A site built largely from loops poses a mixed chemical problem: a binder must cover exposed nonpolar side chains while accommodating the charges and backbone groups between them. The target here is Immunity protein 70 from Sphingobacteriaceae.

Target sequence: MTGLKVGPIFYGIGTGSFLHCFFSNIAYHLEGNRWGNIYPTLMNKLYKGNLPNGDINKAKKELEEIKERFKMIMPDQVIWDIENPEQRPPWGDKIAERITNLSNYFYTSDGKDLFDVLFTSFETALKVKKDVSITSL

Starting minibinder, 79 residues: LHILRKKVKNLIEEFFKTGEEVLERFKKGKASDEALRKVIAVPTGREVFQEQLRNAKTRKQLERLYREVKRRLDELRAL

The predicted pose of the binder on its target:
């Protein structure tokens, strides 16, 4: 299980491949295949393993913009992996009707909206003055 | 360990299949947001369970995984 660690708190997400899928769609759709060109705090700090506490407000603003821009991207445009953009997600194309764009496409293994988990982890980390790290259990 | 590993593998596939059946039923009627989120989580949950099965090396790990998959499957069956 890969997730976000804020001090002693762990926010479960899914597999490392699933998390890579989320960031691949940012780079592919929003950054013109140039990883971290527009959203370097998320793409080059958080995804590389650790988001320093002093960068969390900047990462939060990046994530807010990403969520808004994902509203314009239809679910059938999702890619699995930016290095293999023709590869479809391993769960196939059967999705719930309420998934209408990439802003509501990504759910953790325990059914939480991935954007909500990320925002919650950022808010917690600001409150307790800790970094946000990517950890596998 | 071989027999237990096969049992867990089969249970993970039953979890996924049951999730697809519940999702299809929910498309024909109304579902609460909470119930729908449990079904939407099934594809990601299957991937995690498959990873945990690949990494499991002991009977205790396999038994714990079996119980967690069974808990999630029972939850889907109650929807």
């Amino acid at each position: 299980m890969t997730g976000l660690k804020v001090g002693p708190i762990f926010y479960g997400i899914g597999t490392g491949s699933f998390l890579h899928c989320f960031f691949s769609n940012i780079a592919y759709h929003l950054e013109g295949n140039r990883w971290g060109n527009i959203y370097p705090t998320l793409m080059n700090k958080l995804y590389k393993g650790n988001l320093p506490n002093g960068d969390i407000n900047k990462a939060k603003k990046e994530l807010e913009e990403i969520k808004e821009r994902f509203k314009m991207i239809m679910p059938d445009q999702v890619i699995w992996d930016i290095e293999n953009p023709e590869q479809r997600p391993p769960w196939g194309d059967k999705i719930a009707e309420r998934i209408t764009n990439l802003s509501n496409y990504f759910y953790t293994s325990d059914g939480k909206d991935l954007f909500d988990v990320l925002f919650t982890s950022f808010e917690t980390a600001l409150k307790v003055k800790k970094d946000v790290s990517i950890t596998s259990l | 360990l071989h027999i237990l590993r096969k049992k867990v593998k089969n249970l993970i596939e039953e979890f996924f299949k049951t999730g697809e059946e519940v999702l299809e039923r929910f498309k024909k009627g109304k579902a609460s947001d909470e119930a729908l989120r449990k079904v939407i989580a099934v594809p990601t949950g299957r991937e995690v369970f498959q990873e945990q099965l690949r990494n499991a090396k002991t009977r205790k790990q396999l038994e714990r995984l079996y119980r967690e998959v069974k808990r999630r499957l029972d939850e889907l069956r109650a929807l």

All structures and binding effects are computed predictions, and none was measured. At the outset, the binder's second helix supplies most of the interface, touching target residues that include F18, W91, R98 and Y107. Each trial makes one or more substitutions in the parent sequence, the best design up to that point.

## Trial 1: R72K

The predicted interaction with the target suffers in the R72K variant. In the binder's third helix, R72 hydrogen-bonds to the backbone of target S109. Lysine keeps the charge but yields no reliable binding pose, suggesting that arginine's reach or hydrogen-bonding geometry matters.

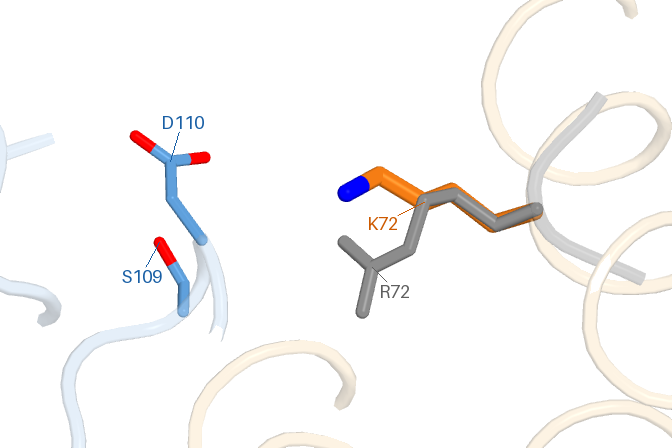
R72K beside target S109 and D110, with the old side chain gray, the new one orange and target residues blue. In every panel, a dashed line is a polar contact in that particular model; some don't hold up in repeat predictions, and the text doesn't count them.

## Trial 2: K27L and I40A

With K27L and I40A, the complex is expected to be less stable. K27, in the first helix, only grazes the target, whereas I40, in the second, rests against target A96, I99 and Y107. Lost packing at position 40 is a plausible cause, although the substitutions are not separated and the variant's placement is uncertain.

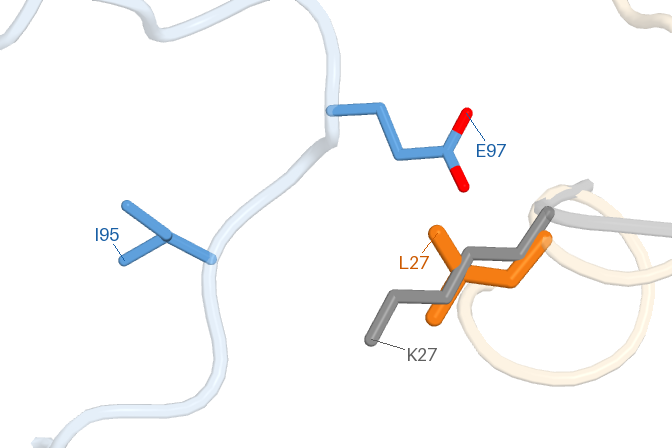
K27L, laid onto the parent's pose, with target I95 and E97.

## Trial 3: E47Y and E51T

Modeled together, E47Y and E51T appear to impair binding. Both lie in the second helix, where E47 touches target P90 and E51 brushes target M1 and T15. The pair removes two negative charges, but without a dependable pose neither change can be singled out.

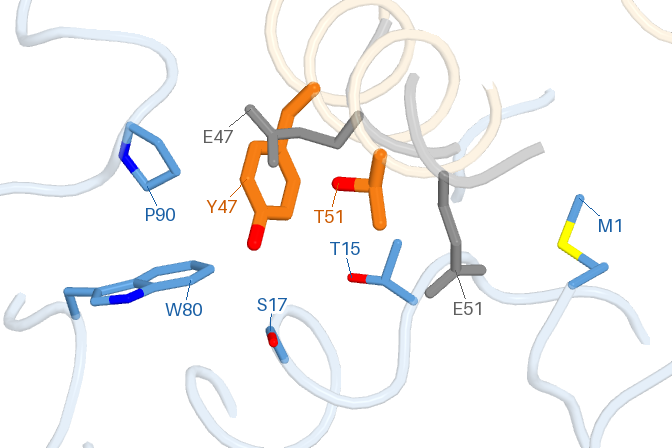
E47Y and E51T with target M1, T15, S17, W80 and P90.

## Trial 4: R37T and P43V

Against the parent sequence, R37T with P43V is a predicted loss. In the second helix, R37 scarcely reaches target G111, while P43 lies against target W91. Proline rings often pack well on aromatic faces, and valine may fit less neatly, though the variant's geometry is unresolved and R37T could contribute.

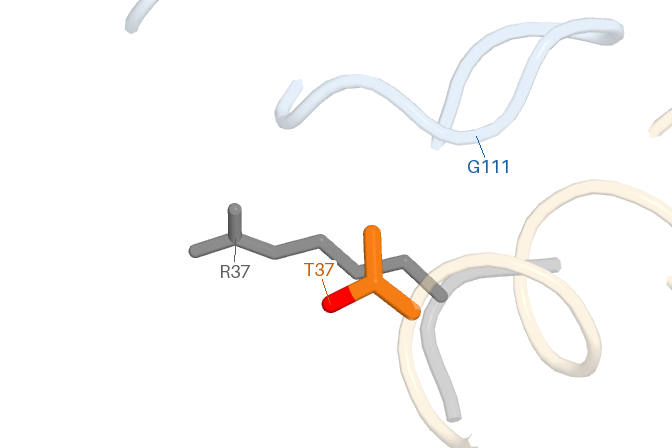
R37T, laid onto the parent's pose, with target G111.

## Trial 5: E47R

The computed interaction weakens with E47R. The glutamate beside target P90 gives way to a longer side chain of opposite charge. No trustworthy arrangement emerges, so contacts do not explain the loss.

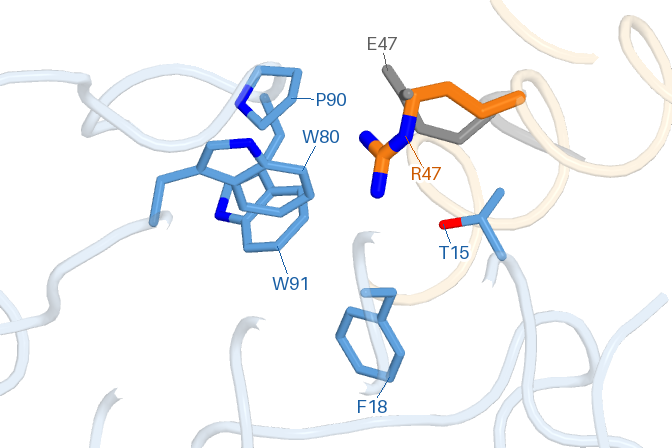
E47R with target T15, F18, W80, P90 and W91.

## Trial 6: E51A

If the binder acquires E51A, the complex is predicted to be less stable. The glutamate's marginal contact with target M1 and T15 hardly accounts for this, and the variant cannot be placed with confidence. Its charge may contribute at a distance.

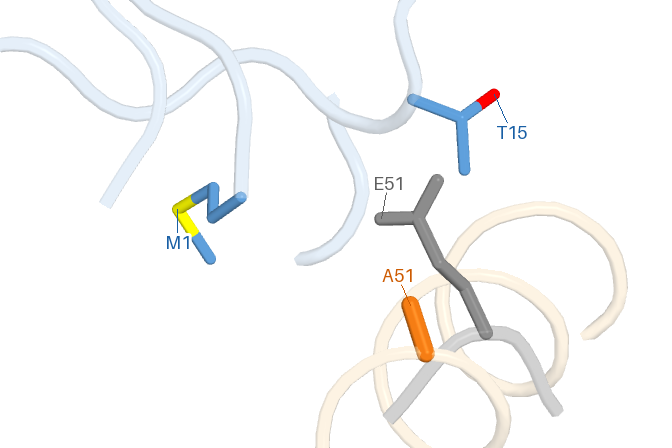
E51A with target M1 and T15.

## Trial 7: E47H

In the model, E47H appears to impair binding. Histidine puts a polar ring where glutamate met target P90, and the binding mode becomes uncertain. The ring may suit this space less well than the original side chain.

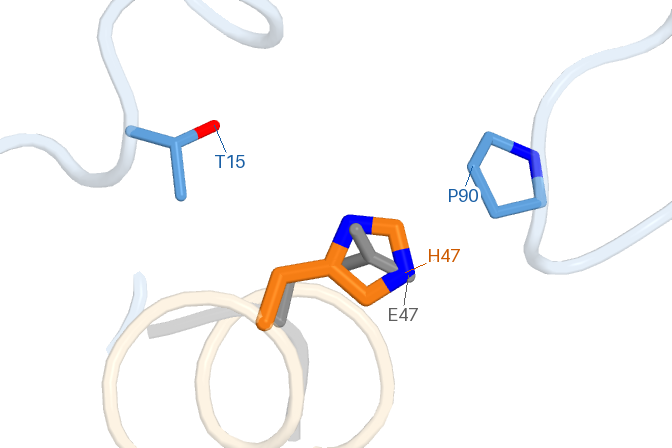
E47H with target T15 and P90.

## Trial 8: D33Y

The predicted outcome for D33Y is a loss. D33, in the second helix, forms a salt bridge with target R98, which neutral tyrosine cannot reproduce. That is the likely cost, although the tyrosine's own position is undetermined.

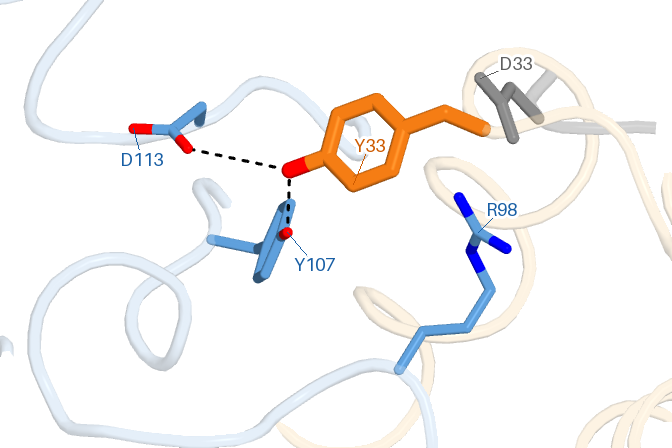
D33Y with target R98, Y107 and D113.

## Trial 9: L23N and L36I

The predicted interaction benefits from L23N with L36I. In the first helix, L23 lay against target I95 and A96; asparagine instead hydrogen-bonds to the backbone of target K94 and A96. In the second helix, I36 retains leucine's packing against target R98. Binder E20 also gains a salt bridge with target K94.

An amide is a natural partner for exposed loop backbone, but the credit belongs to the pair, and both substitutions enter the parent sequence.

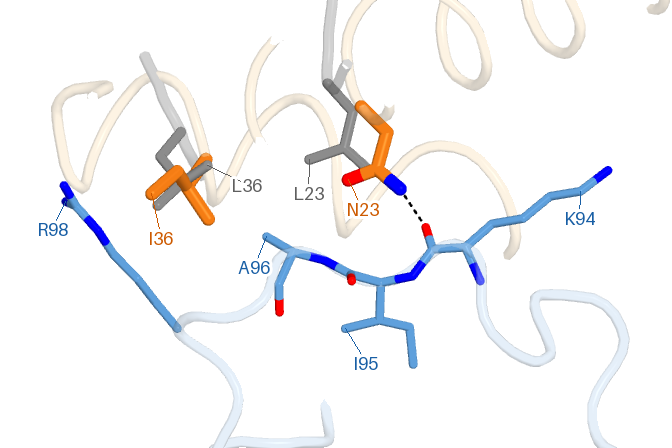
L23N and L36I with target K94, I95, A96 and R98.

## Trial 10: N23E and E47H

With N23E and E47H, the complex is expected to be far less stable, and no credible pose is found. Glutamate lacks the amide donor that N23 can offer the target backbone, while E47H was already unfavorable alone. Both may contribute.

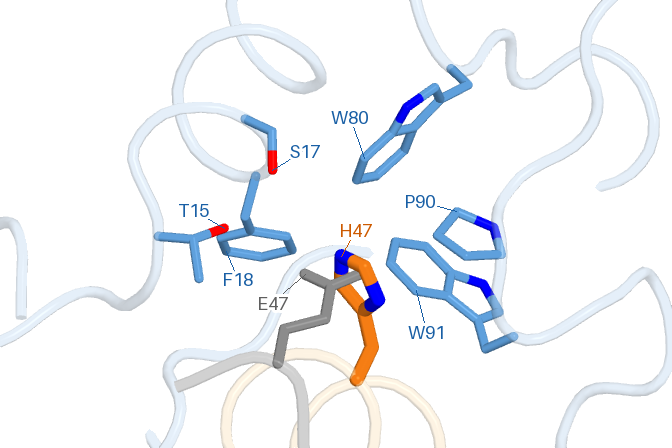
E47H with target T15, S17, F18, W80, P90 and W91.

## Trial 11: D33G and I40V

Modeling D33G with I40V indicates severely impaired binding. Glycine removes the salt bridge to target R98 and may loosen the helix, while valine offers less surface to target A96, I99 and Y107. The resulting complex is ill defined, and each substitution's share is unknown.

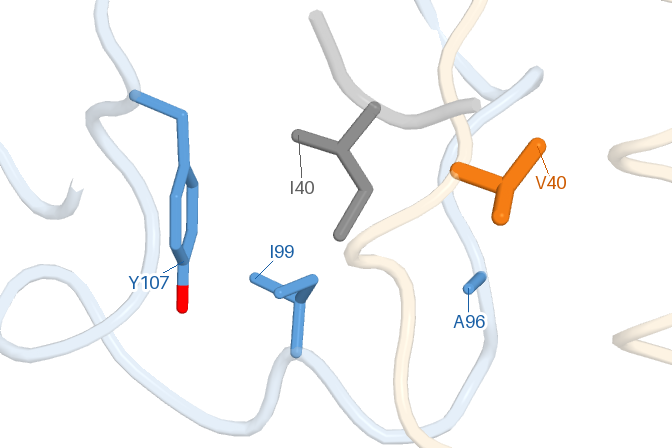
I40V, laid onto the parent's pose, with target A96, I99 and Y107.

## Trial 12: N23H and R37S

Relative to the parent sequence, N23H with R37S is a computed loss. Histidine may not reproduce asparagine's hydrogen bonds to the target backbone, and serine shortens a side chain that skims target Y107 and G111. The pose is too uncertain to test either explanation.

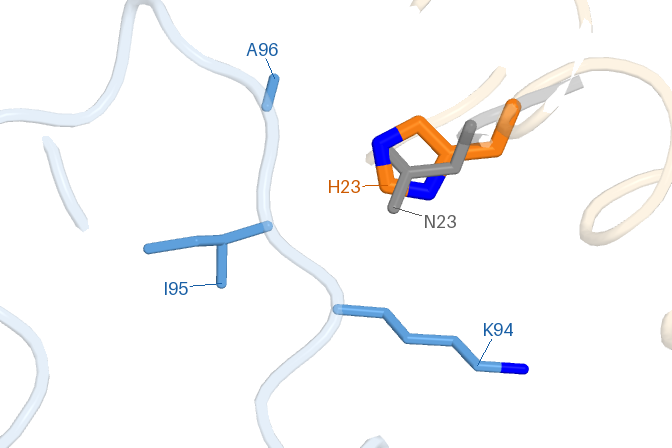
N23H with target K94, I95 and A96.

## Trial 13: N23A

The modeled interaction suffers with N23A. The hydrogen bonds to the backbone of target K94 and A96 disappear, and alanine makes no consistent contact in their place. Because binder I36 is retained, this supports a contribution from the asparagine itself.

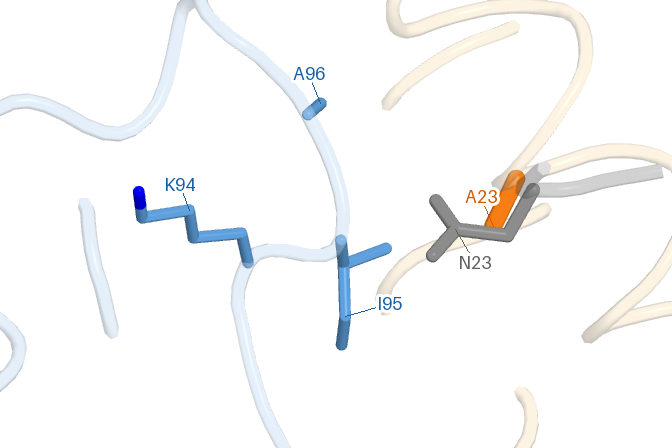
N23A with target K94, I95 and A96.

## Trial 14: N23M and E51V

If the binder acquires N23M and E51V, the predicted complex is much less stable. In this parent, both positions hydrogen-bond to target backbone: N23 to K94 and A96, and E51 to M1. The nonpolar replacements cannot keep those bonds, which may explain why no convincing pose remains.

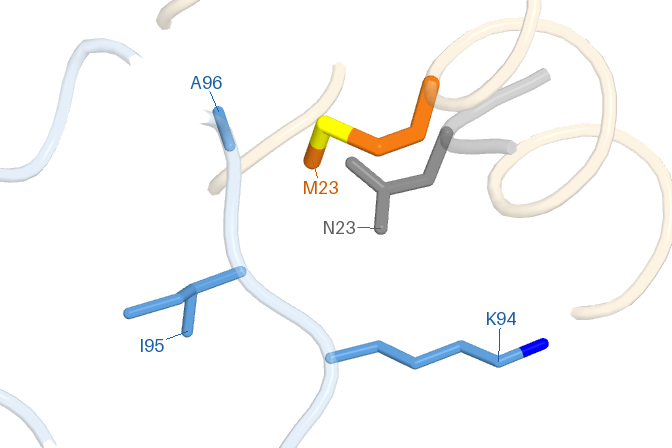
N23M with target K94, I95 and A96.

## Trial 15: G45A

As modeled, G45A appears to enhance binding. Glycine in the second helix hardly meets target S109, whereas alanine packs against it. The added methyl group probably fills a small gap, and may also steady the helix. G45A joins the parent sequence.

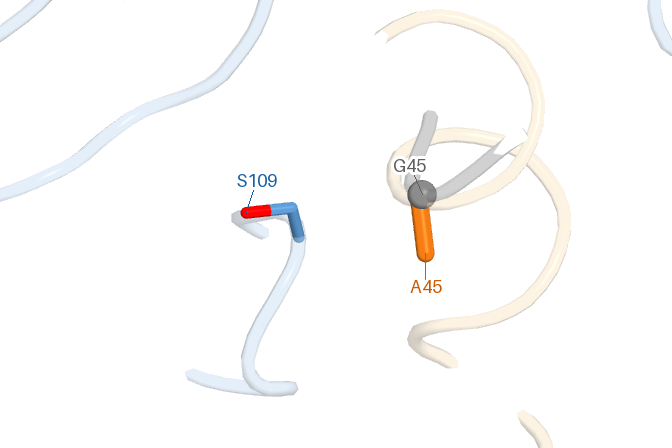
G45A with target S109.

## Trial 16: E47M

The predicted outcome for E47M is a large gain. In this parent, glutamate hydrogen-bonds to target T15 and touches target P90 and W91. Methionine gives up that bond and settles against the target's aromatic F18, W80 and W91. Binder R37 and I40 also gain packing against target G111.

A flexible, nonpolar thioether can adapt to clustered rings without the cost of burying a charge. This may be what arginine, histidine and tyrosine lacked, although they were tried in earlier parents, and tyrosine only alongside another substitution. E47M is carried forward.

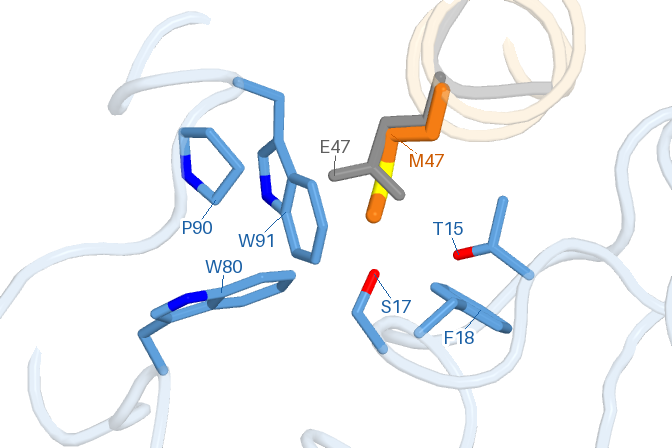
E47M with target T15, S17, F18, W80, P90 and W91.

## Trial 17: K27E and A41R

The computed interaction suffers greatly with K27E and A41R. A41, in the second helix, sits against target D110, where arginine may be too bulky despite its complementary charge. K27E, meanwhile, brings a negative charge near target E97. With no secure pose, crowding and repulsion both remain possible.

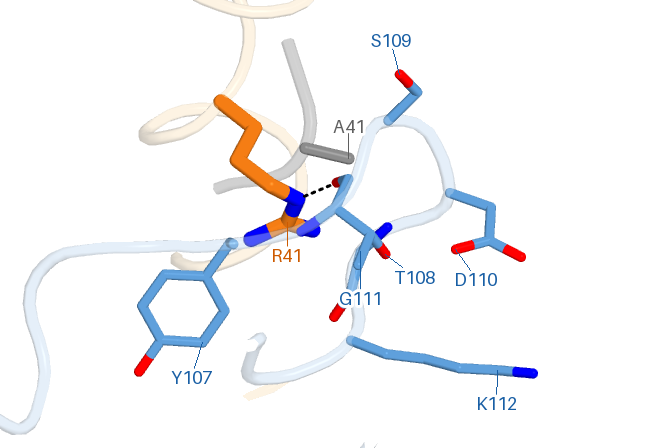
A41R with target Y107 through K112.

## Trial 18: V48S

With V48S, the complex is expected to be far less stable. In the second helix, valine covers target G14, whose lack of a side chain permits close approach. Smaller, polar serine probably forfeits that fit, though its contacts cannot be reliably assigned.

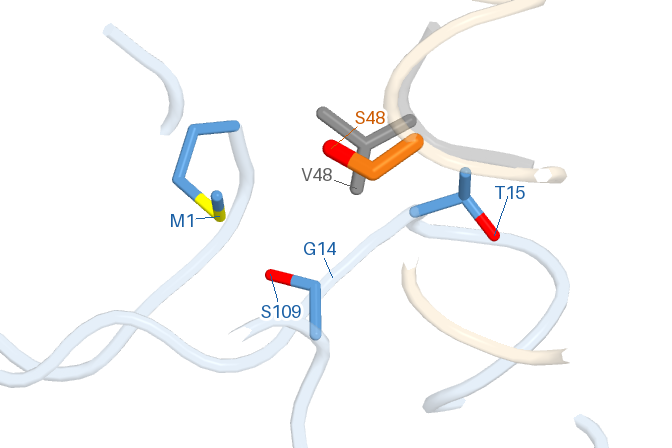
V48S with target M1, G14, T15 and S109.

## Trial 19: A45I

In the model, A45I appears to impair binding. Isoleucine still touches target S109, but binder R72 loses its hydrogen bond to that residue's backbone, and binder A41 shifts from target D110 to S109. A new hydrogen bond from binder R46 to the backbone of target P90 apparently does not compensate. The space seems to suit a methyl group better than a branched chain.

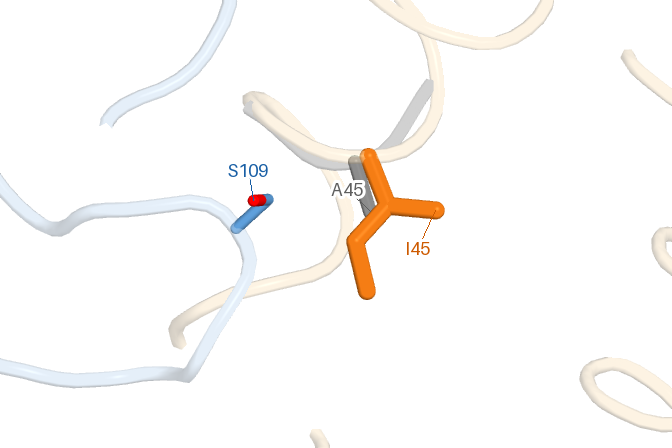
A45I with target S109.

## The resulting design

The best design carries L23N, L36I, G45A and E47M, and is predicted to bind far better than the starting minibinder, with a confidently modeled interface.

Final sequence: LHILRKKVKNLIEEFFKTGEEVNERFKKGKASDEAIRKVIAVPTARMVFQEQLRNAKTRKQLERLYREVKRRLDELRAL

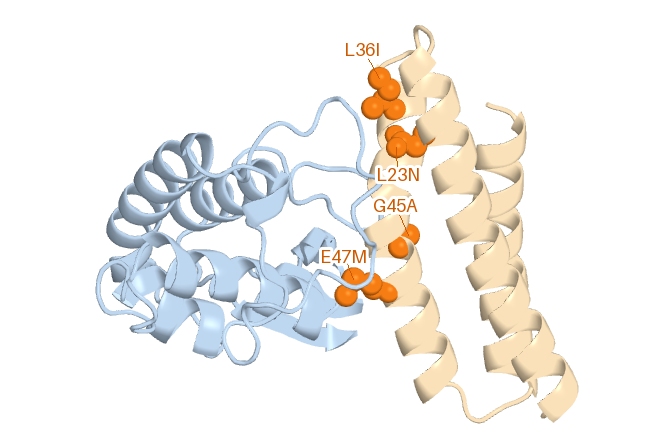
The final complex, with the target pale blue, the binder pale orange and side chains that differ from the start as orange spheres.

The predictions favor a closely fitted, largely nonpolar face on the binder's second helix: flexible M47 against target F18, W80 and W91, branched I40 against target A96, I99 and Y107, and V48 over target G14. Alanine suits binder position 45, and possibly 41. Binder F16 and P43 also cover target W91, while binder T44 touches target F18, T108 and S109 and hydrogen-bonds to the Y107 backbone, though none of these three was varied alone.

Around this face, the models favor specific polar partners. Binder N23 bonds to target loop backbone, at I95 in the final complex, and binder R72 to the backbone of target S109. Binder D33 pairs with target R98, against which binder I36 also packs. The changes to avoid, on these predictions, are removing those polar groups or binder E51, placing arginine or histidine at position 47, shrinking position 48 to a polar residue, and adding branched bulk at position 45.